Interviewer: What surface does this minibinder cover on its target, a DUF1697 domain-containing protein from Micrococcales?

Designer: A patch where strands, a helix and several loops meet, mixing hydrophobic side chains with arginines. Every structure and binding effect we discuss is computed, not measured.

Interviewer: The target sequence is: MPTHVVLLRGVNLGARNKVPMARLRELLTELGYAEVRTFLQSGNVLLSSRRSGSRVAADVRAAIAGEWSLDIPVITRTVSELGAVLAADPLPGASADPRCYLVTFLDAPLSADGQKRLETGEFGDEQWAVIGREVYTWTARGIHDAKVIRALGSKAVGATGTARNWDTVRKLHALALDG

The starting binder, our initial reference, is: SEELRKAREEIRKEFAKLSPEEQAEVYKEFSELVKMIGLDEKQLLEYKYDFLETVLKNFKENGSLFSGRR

A model of the two together, with the target as the first chain:
């Protein structure tokens, strides 16, 4: 059974940052990772390893750099950590409209400045919560008007993140459990 | 569907009326957003047209492409 979910930031955006998923699966298998699978073209990888998430992230980032000369941020979670995200579900009612429900997975906790930016920012009716290294956001207006996600793109927040909608998180977790 | 295809075609026509500078600004903003969110191909296409529709509506109503910008 897979142990880790690996999330790539900003791959396969039309002609930019092309990372073919079939070749990526081959590269990671060659590095010794087991049960390597990908889900969608947006860079969601399932794999099995006894290595830490930070080592998995470093290996994947280096493999992509070596093969395609791209520096792609890589964020990892264990399957257990992904399950904890789904169980936390901190935004009341947001899961009923999961397309607008986003989880931003960070590679480090928000800096104090990053936390303050969220606490003092003007985000209208957008709901948000921070738990550990995840930022949960929901807006009825749709993801094109997701102001918190845009704020998380600032280097001042002290972490790099990538977001997935709630349906993708659920599907990744289900795929990891079903094999 | 035929209805969706026609709606998207109309959005493309309205977008084409923007100046090259305005079009570049829209592409830049869209690119920044999609870098942060992993979407599948269908979701990306839906998101693109929702985004364009919102921007074009804001431009038509307010004379600016983005809320809080000029």
């Amino acid at each position: 059974m897979p142990t880790h979910v690996v999330l790539l930031r900003g791959v396969n955006l039309g002609a930019r940052n092309k990372v073919p998923m079939a070749r990526l699966r081959e590269l990671l298998t060659e590095l010794g990772y087991a049960e390597v699978r990908t889900f969608l073209q947006s860079g969601n990888v399932l794999l099995s390893s006894r290595r830490s998430g930070s080592r998995v992230a470093a290996d994947v980032r280096a493999a992509i750099a070596g093969e395609w000369s791209l520096d792609i941020p890589v964020i990892t979670r264990t399957v257990s950590e992904l399950g904890a995200v789904l169980a936390a579900d901190p935004l009341p009612g947001a899961s009923a409209d999961p397309r607008c429900y986003l989880v931003t997975f960070l590679d480090a906790p928000l800096s104090a400045d990053g936390q303050k930016r969220l606490e003092t920012g003007e985000f209208g009716d957008e709901q948000w919560a921070v738990i550990g290294r995840e930022v949960y956001t929901w807006t009825a207006r749709g993801i094109h008007d997701a102001k918190v996600i845009r704020a998380l793109g600032s280097k001042a927040v002290g972490a790099t993140g990538t977001a997935r909608n709630w349906d993708t998180v659920r599907k990744l977790h289900a795929l990891a459990l079903d094999g | 569907s035929e209805e969706l295809r026609k709606a998207r075609e109309e959005i493309r026509k309205e977008f084409a009326k923007l100046s090259p500078e305005e079009q570049a600004e829209v592409y830049k903003e869209f690119s920044e957003l999609v870098k942060m969110i992993g979407l599948d191909e269908k979701q990306l296409l839906e998101y693109k047209y929702d985004f364009l529709e919102t921007v074009l509506k804001n431009f038509k109503e307010n004379g600016s492409l983005f809320s809080g910008r000029r």

What happens with binder mutations Met36→Val + Asp40→Ala?

Designer: Met36 rests against the target's Ile149 and forms a backbone hydrogen bond with its Ala163, while Asp40 touches target Leu40. The mutant is predicted to bind much more weakly. No reliable pose emerges. Both side chains shrink, and valine suits helices poorly, so either change could be responsible.

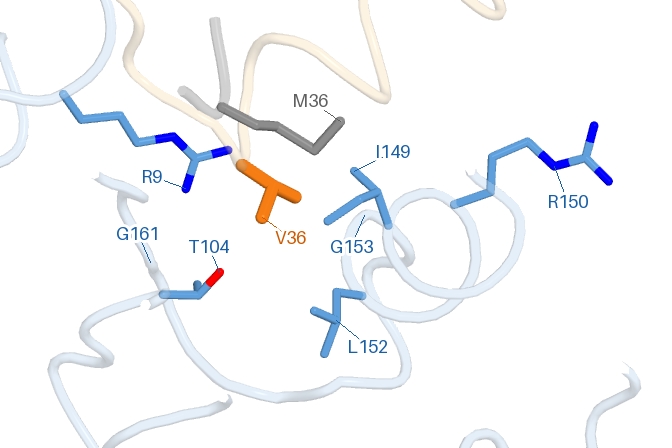
Met36→Val near target Ile149, Arg150 and Leu152, with the old side chain gray, the new one orange and target residues blue. In every panel, a dashed line is a polar contact in that particular model; some don't hold up in repeat predictions, and the text doesn't count them.

Interviewer: What about Ile37→Val + Gln43→Thr?

Designer: Ile37 nestles among the target's Leu102, Ile149 and Ala163; Gln43 only grazes its Asn165 and Thr168. The pair is predicted to impair binding. The pose is uncertain, though shortening both side chains might loosen the fit.

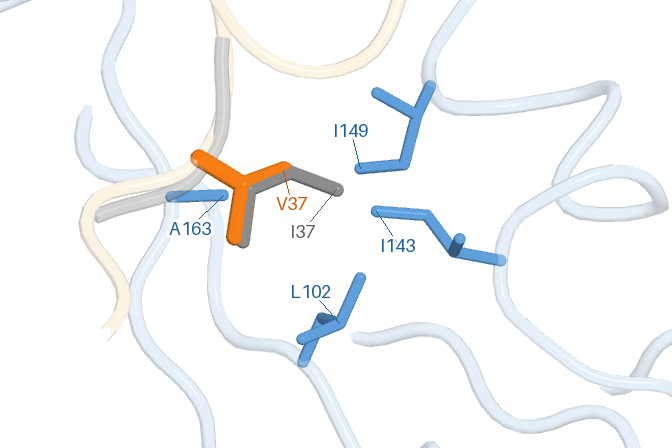
Ile37→Val beside target Leu102, Ile143, Ile149 and Ala163.

Interviewer: And Leu33→Met + Ile37→Val?

Designer: Leu33 leans on target Arg150, and Ile37 sits in that hydrophobic cluster. This combination is predicted to be tolerated, leaving the reference unchanged. Val37 keeps target Leu102 and Ala163 but loses Ile149, which Met33 now reaches along with Ile143. Binder Lys35 loses its backbone hydrogen bond to target Gly10. Perhaps methionine compensates for valine, or Thr43 causes the previous loss.

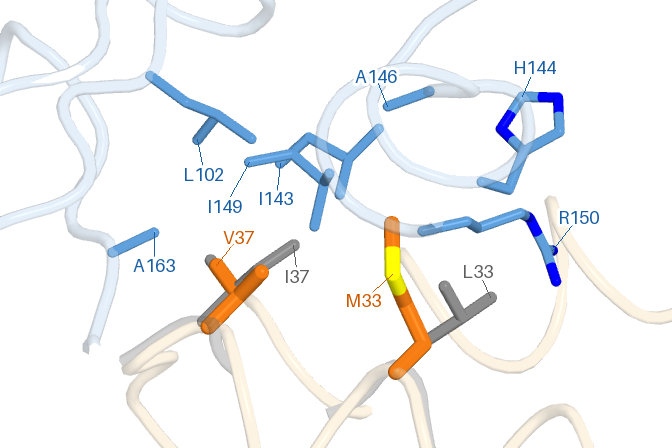
Leu33→Met + Ile37→Val among target Leu102, Ile143, Ile149 and Arg150.

Interviewer: How does Ile37→Pro + Leu39→Tyr fare?

Designer: Ile37 shares a loop with Leu39, which just brushes the target's Ser42 and Ile143. There is a large predicted loss, with no trustworthy pose. Proline could distort a loop whose backbone bonds to the target, and tyrosine may crowd it.

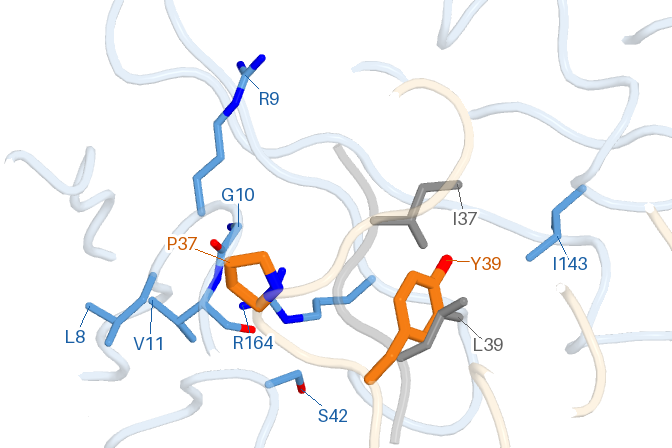
Ile37→Pro + Leu39→Tyr overlaid on the reference pose, near target Arg9, Ser42 and Ile143.

Interviewer: What do Gln43→His + Phe51→Met do?

Designer: Both original residues make only glancing contact, Gln43 with target Asn165 and Thr168, Phe51 with target His144. The pair is predicted to be severely damaging. The binder cannot be placed with confidence, and such faint contacts don't explain why.

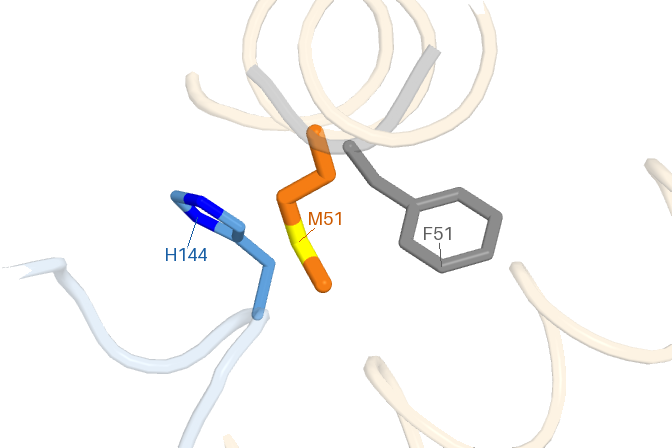
Phe51→Met overlaid on the reference pose, beside target His144.

Interviewer: How about Ser31→Met + Val34→Leu?

Designer: In the binder's second helix, Ser31 skims target Arg16 and Val34 touches target Leu13. This mutant is predicted to bind more tightly and becomes the reference. Both new side chains lie against Leu13. Binder Leu33 also gains contact with target His144, and Gln43 a hydrogen bond to target Asn165. Fuller hydrophobic coverage of Leu13 is a plausible reason, though neither mutation can be credited alone.

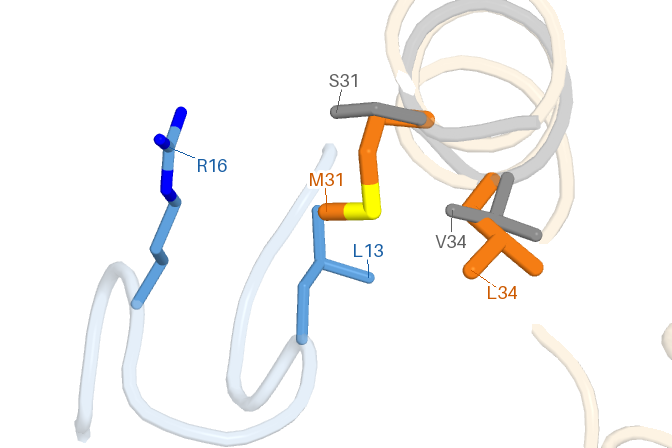
Ser31→Met + Val34→Leu beside target Leu13 and Arg16.

Interviewer: What comes of Lys35→Ser + Glu41→Lys?

Designer: Lys35 touches target Leu13 and bonds through its backbone to Gly10; Glu41 has no lasting target contact. Predicted binding is essentially unchanged, so neither mutation is kept. Ser35 retains the hydrogen bond but leaves Leu13, and Lys41 finds no steady partner either. The lysine side chain at 35 appears dispensable.

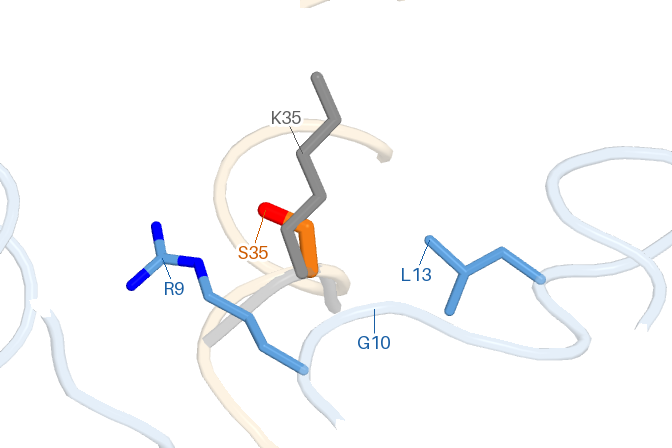
Lys35→Ser near target Arg9, Gly10 and Leu13.

Interviewer: And Asp40→Trp + Tyr47→Gln?

Designer: Asp40 meets target Leu40, while Tyr47, in the third helix, covers the target's Ile143 and His144. These mutations are predicted to impair binding greatly. Without a dependable pose, I can only suggest that tryptophan is too bulky for the loop, or glutamine too polar for Ile143.

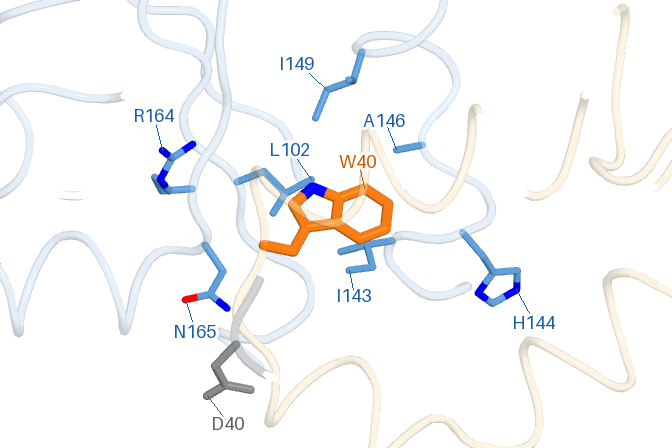
Asp40→Trp overlaid on the reference pose, with target Leu102, Ile143, Arg164 and Asn165.

Interviewer: What about Asp40→Phe + Glu41→Thr?

Designer: Of these two, only Asp40 consistently touches the target, at Leu40. The predicted loss is large, and no convincing pose appears. Alanine, tryptophan and phenylalanine at 40 all accompany losses, though never as lone mutations. Aspartate may stabilize the start of the third helix, a common role for it.

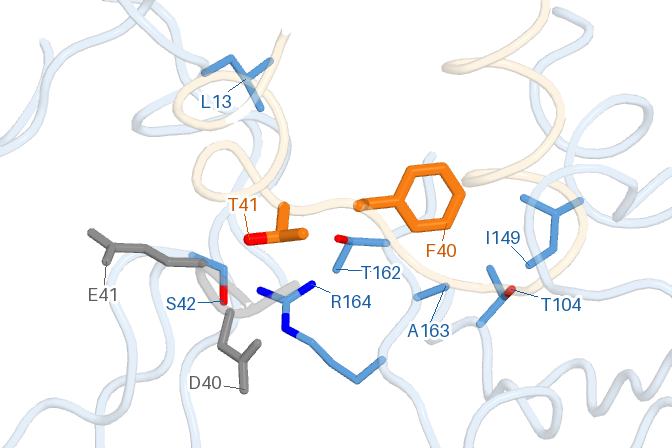
Asp40→Phe + Glu41→Thr overlaid on the reference pose, with target Ser42, Ala163 and Arg164.

Interviewer: How does Ile37→Met + Leu39→Asn turn out?

Designer: Ile37 contacts the target's Leu102, Ile149 and Ala163, and Leu39 now rests on its Ile143. The mutant is predicted to bind far more weakly. Its placement is unclear, but losing isoleucine's compact shape and putting a polar group beside Ile143 could each disturb the hydrophobic fit.

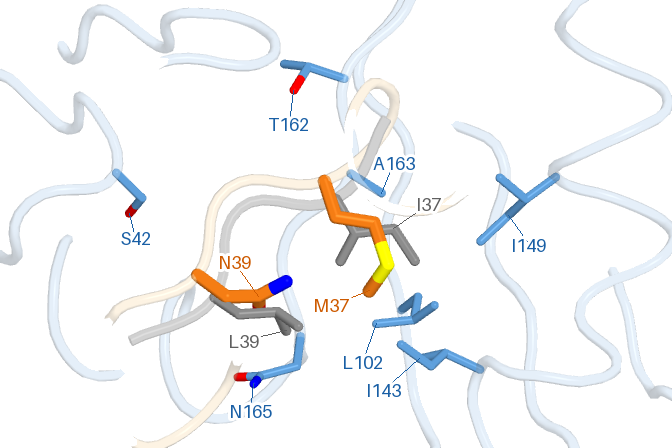
Ile37→Met + Leu39→Asn near target Leu102, Ile143, Ile149 and Ala163.

Interviewer: And Lys35→Gln + Phe51→Pro?

Designer: Lys35 engages target Gly10 and Leu13, and Phe51 lies against target His144 in this reference. The pair is predicted to be highly damaging, leaving no credible pose. Since position 35 accepts serine, I suspect the proline, which tends to break helices.

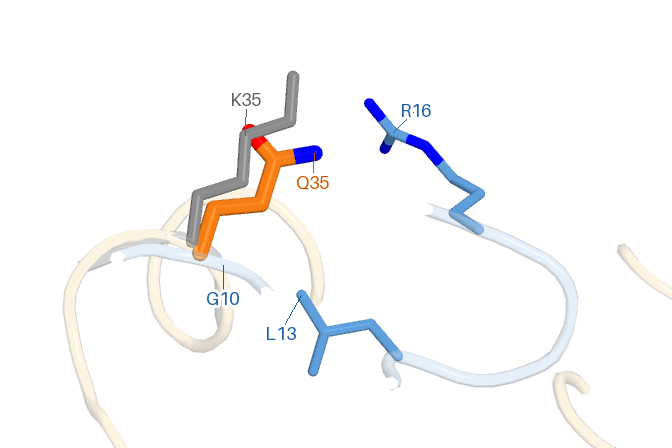
Lys35→Gln beside target Gly10, Leu13 and Arg16.

Interviewer: What happens with Leu33→Ile + Gln43→Leu?

Designer: Leu33 contacts the target's His144 and Arg150, and Gln43 hydrogen-bonds to its Asn165. A steep predicted loss follows, with the pose unresolved. Leucine cannot make that hydrogen bond, and isoleucine's branch near the backbone may fit poorly at 33. Either could contribute.

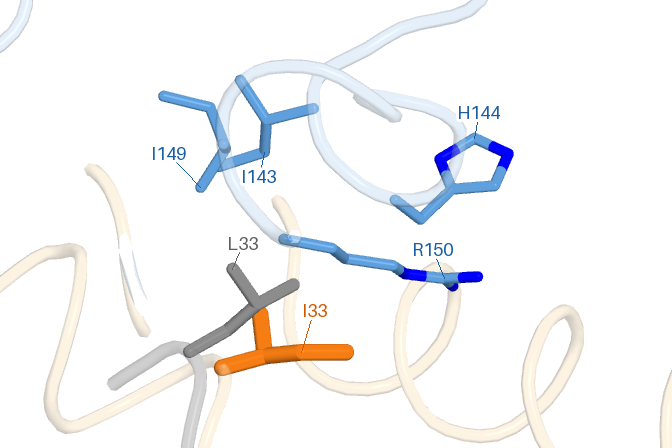
Leu33→Ile near target Ile143, His144, Ile149 and Arg150.

Interviewer: How about Lys35→Glu + Arg69→Leu?

Designer: Lys35 still meets target Gly10 and Leu13, while Arg69, in the binder's tail, has no stable partner. The pair is predicted to be advantageous and gives us a new reference. Glu35 trades the old contacts for a salt bridge with target Arg16, and Leu69 grazes target Asp145 and Arg150. Binder Met31 gains contact with Arg16, and Leu33 reaches target Ile143 as Leu39 leaves it. In the starting design, both replaced residues sit near target arginines, so removing positive charge probably helps.

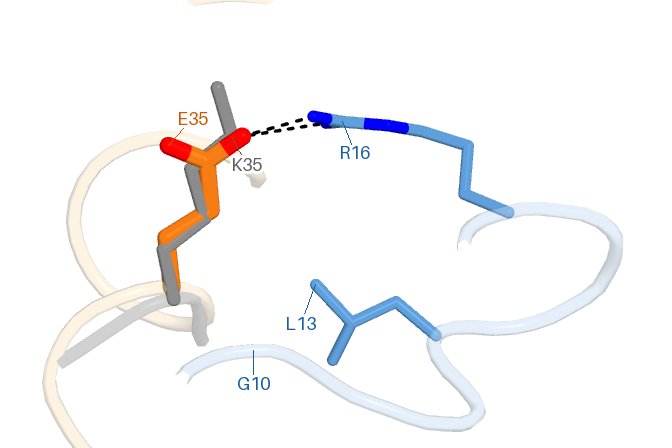
Lys35→Glu with target Gly10, Leu13 and Arg16.

Interviewer: What do Glu35→Tyr + Gly38→Tyr do?

Designer: Glu35 pairs with target Arg16, and Gly38 makes a backbone hydrogen bond to target Ala163. The mutant is predicted to bind much more weakly. Tyr35 hydrogen-bonds to the target's Arg9 and Arg16 and touches Leu13. Tyr38 keeps the Ala163 bond and contacts target Leu40, Arg164 and Thr168. But the binder shifts: the salt bridge goes, and its Met31, Asp40 and Asp50 lose contact with target Arg16, Leu40 and His144, respectively. The rings seem to win local contacts at the expense of the overall fit.

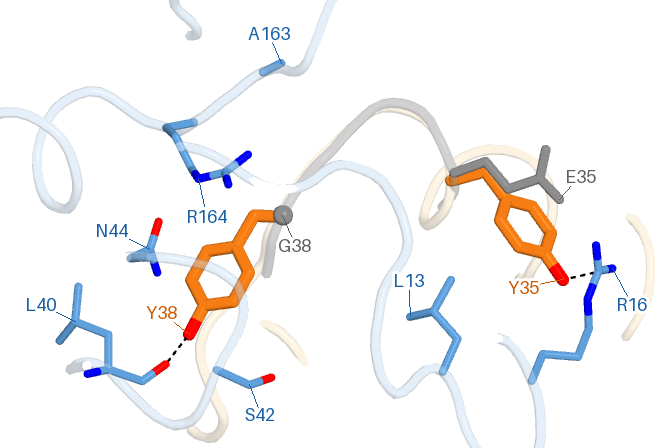
Glu35→Tyr + Gly38→Tyr among target Leu13, Arg16, Leu40, Ala163 and Arg164.

Interviewer: And Leu44→Gln + Tyr47→Leu?

Designer: Leu44 has no consistent target contact, and Tyr47 covers target Ile143 and His144. These mutations are predicted to improve binding and are kept. Gln44 hydrogen-bonds to the backbone of target Asn12 and Gly14, while Leu47 preserves the tyrosine's partners. Binder Met36 gains target Leu152 and Gly153, and Ile37 gains Ile143, although Leu33 leaves Ile143 and Gln43 loses its bond to Asn165. The new polar anchor and smaller hydrophobic side chain may together let the binder settle more snugly.

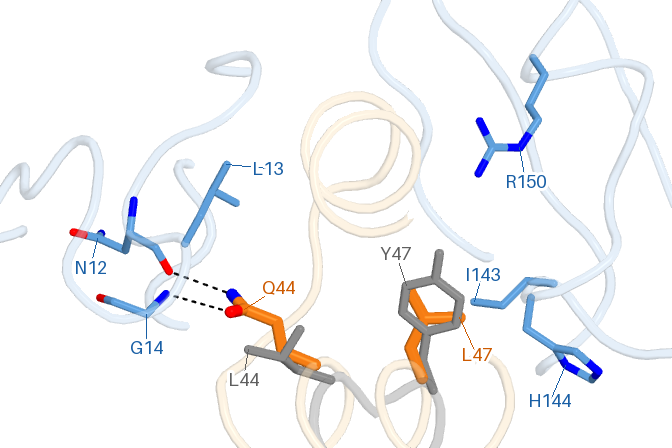
Leu44→Gln + Tyr47→Leu with target Asn12, Gly14, Ile143 and His144.

Interviewer: Which design comes out best overall?

Designer: That one, carrying Ser31→Met + Val34→Leu + Lys35→Glu + Leu44→Gln + Tyr47→Leu + Arg69→Leu. It is predicted to bind far more tightly than the start, with a confidently modelled interface.

Its sequence is: SEELRKAREEIRKEFAKLSPEEQAEVYKEFMELLEMIGLDEKQQLELKYDFLETVLKNFKENGSLFSGLR

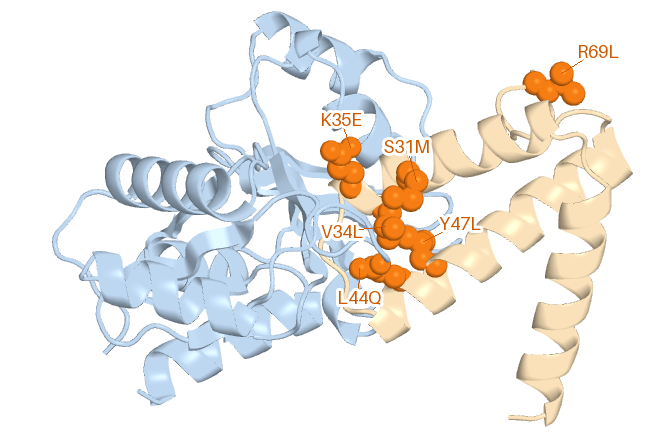
The final complex, with the target pale blue, the binder pale orange and side chains differing from the start as orange spheres.

Interviewer: So what does this target want from a binder?

Designer: The predictions favor a hydrophobic center, with binder Met36 and Ile37 against the target's Leu102, Ile143, Ile149 and Leu152, and the backbones of 36 and 38 bonded to its Ala163. Around that, they favor Met31 and Leu34 over target Leu13, and Leu33, Leu39 and Leu47 around target Ile143 and His144.

Among polar residues, they favor Gln44 for the target's loop backbone, Thr54 for its His144, and acids facing its arginines. Binder Glu29 and Glu32 form salt bridges with target Arg150. Glu35 suits the neighborhood of target Arg16, though in the final model it rests on Leu13 without that salt bridge.

With the caveat that every mutation comes paired, the predictions favor keeping Gly38, Asp40 and Phe51, and avoiding positive charge near the target's arginines, proline at 37 or 51, and aromatic rings in the loop from 38 to 40.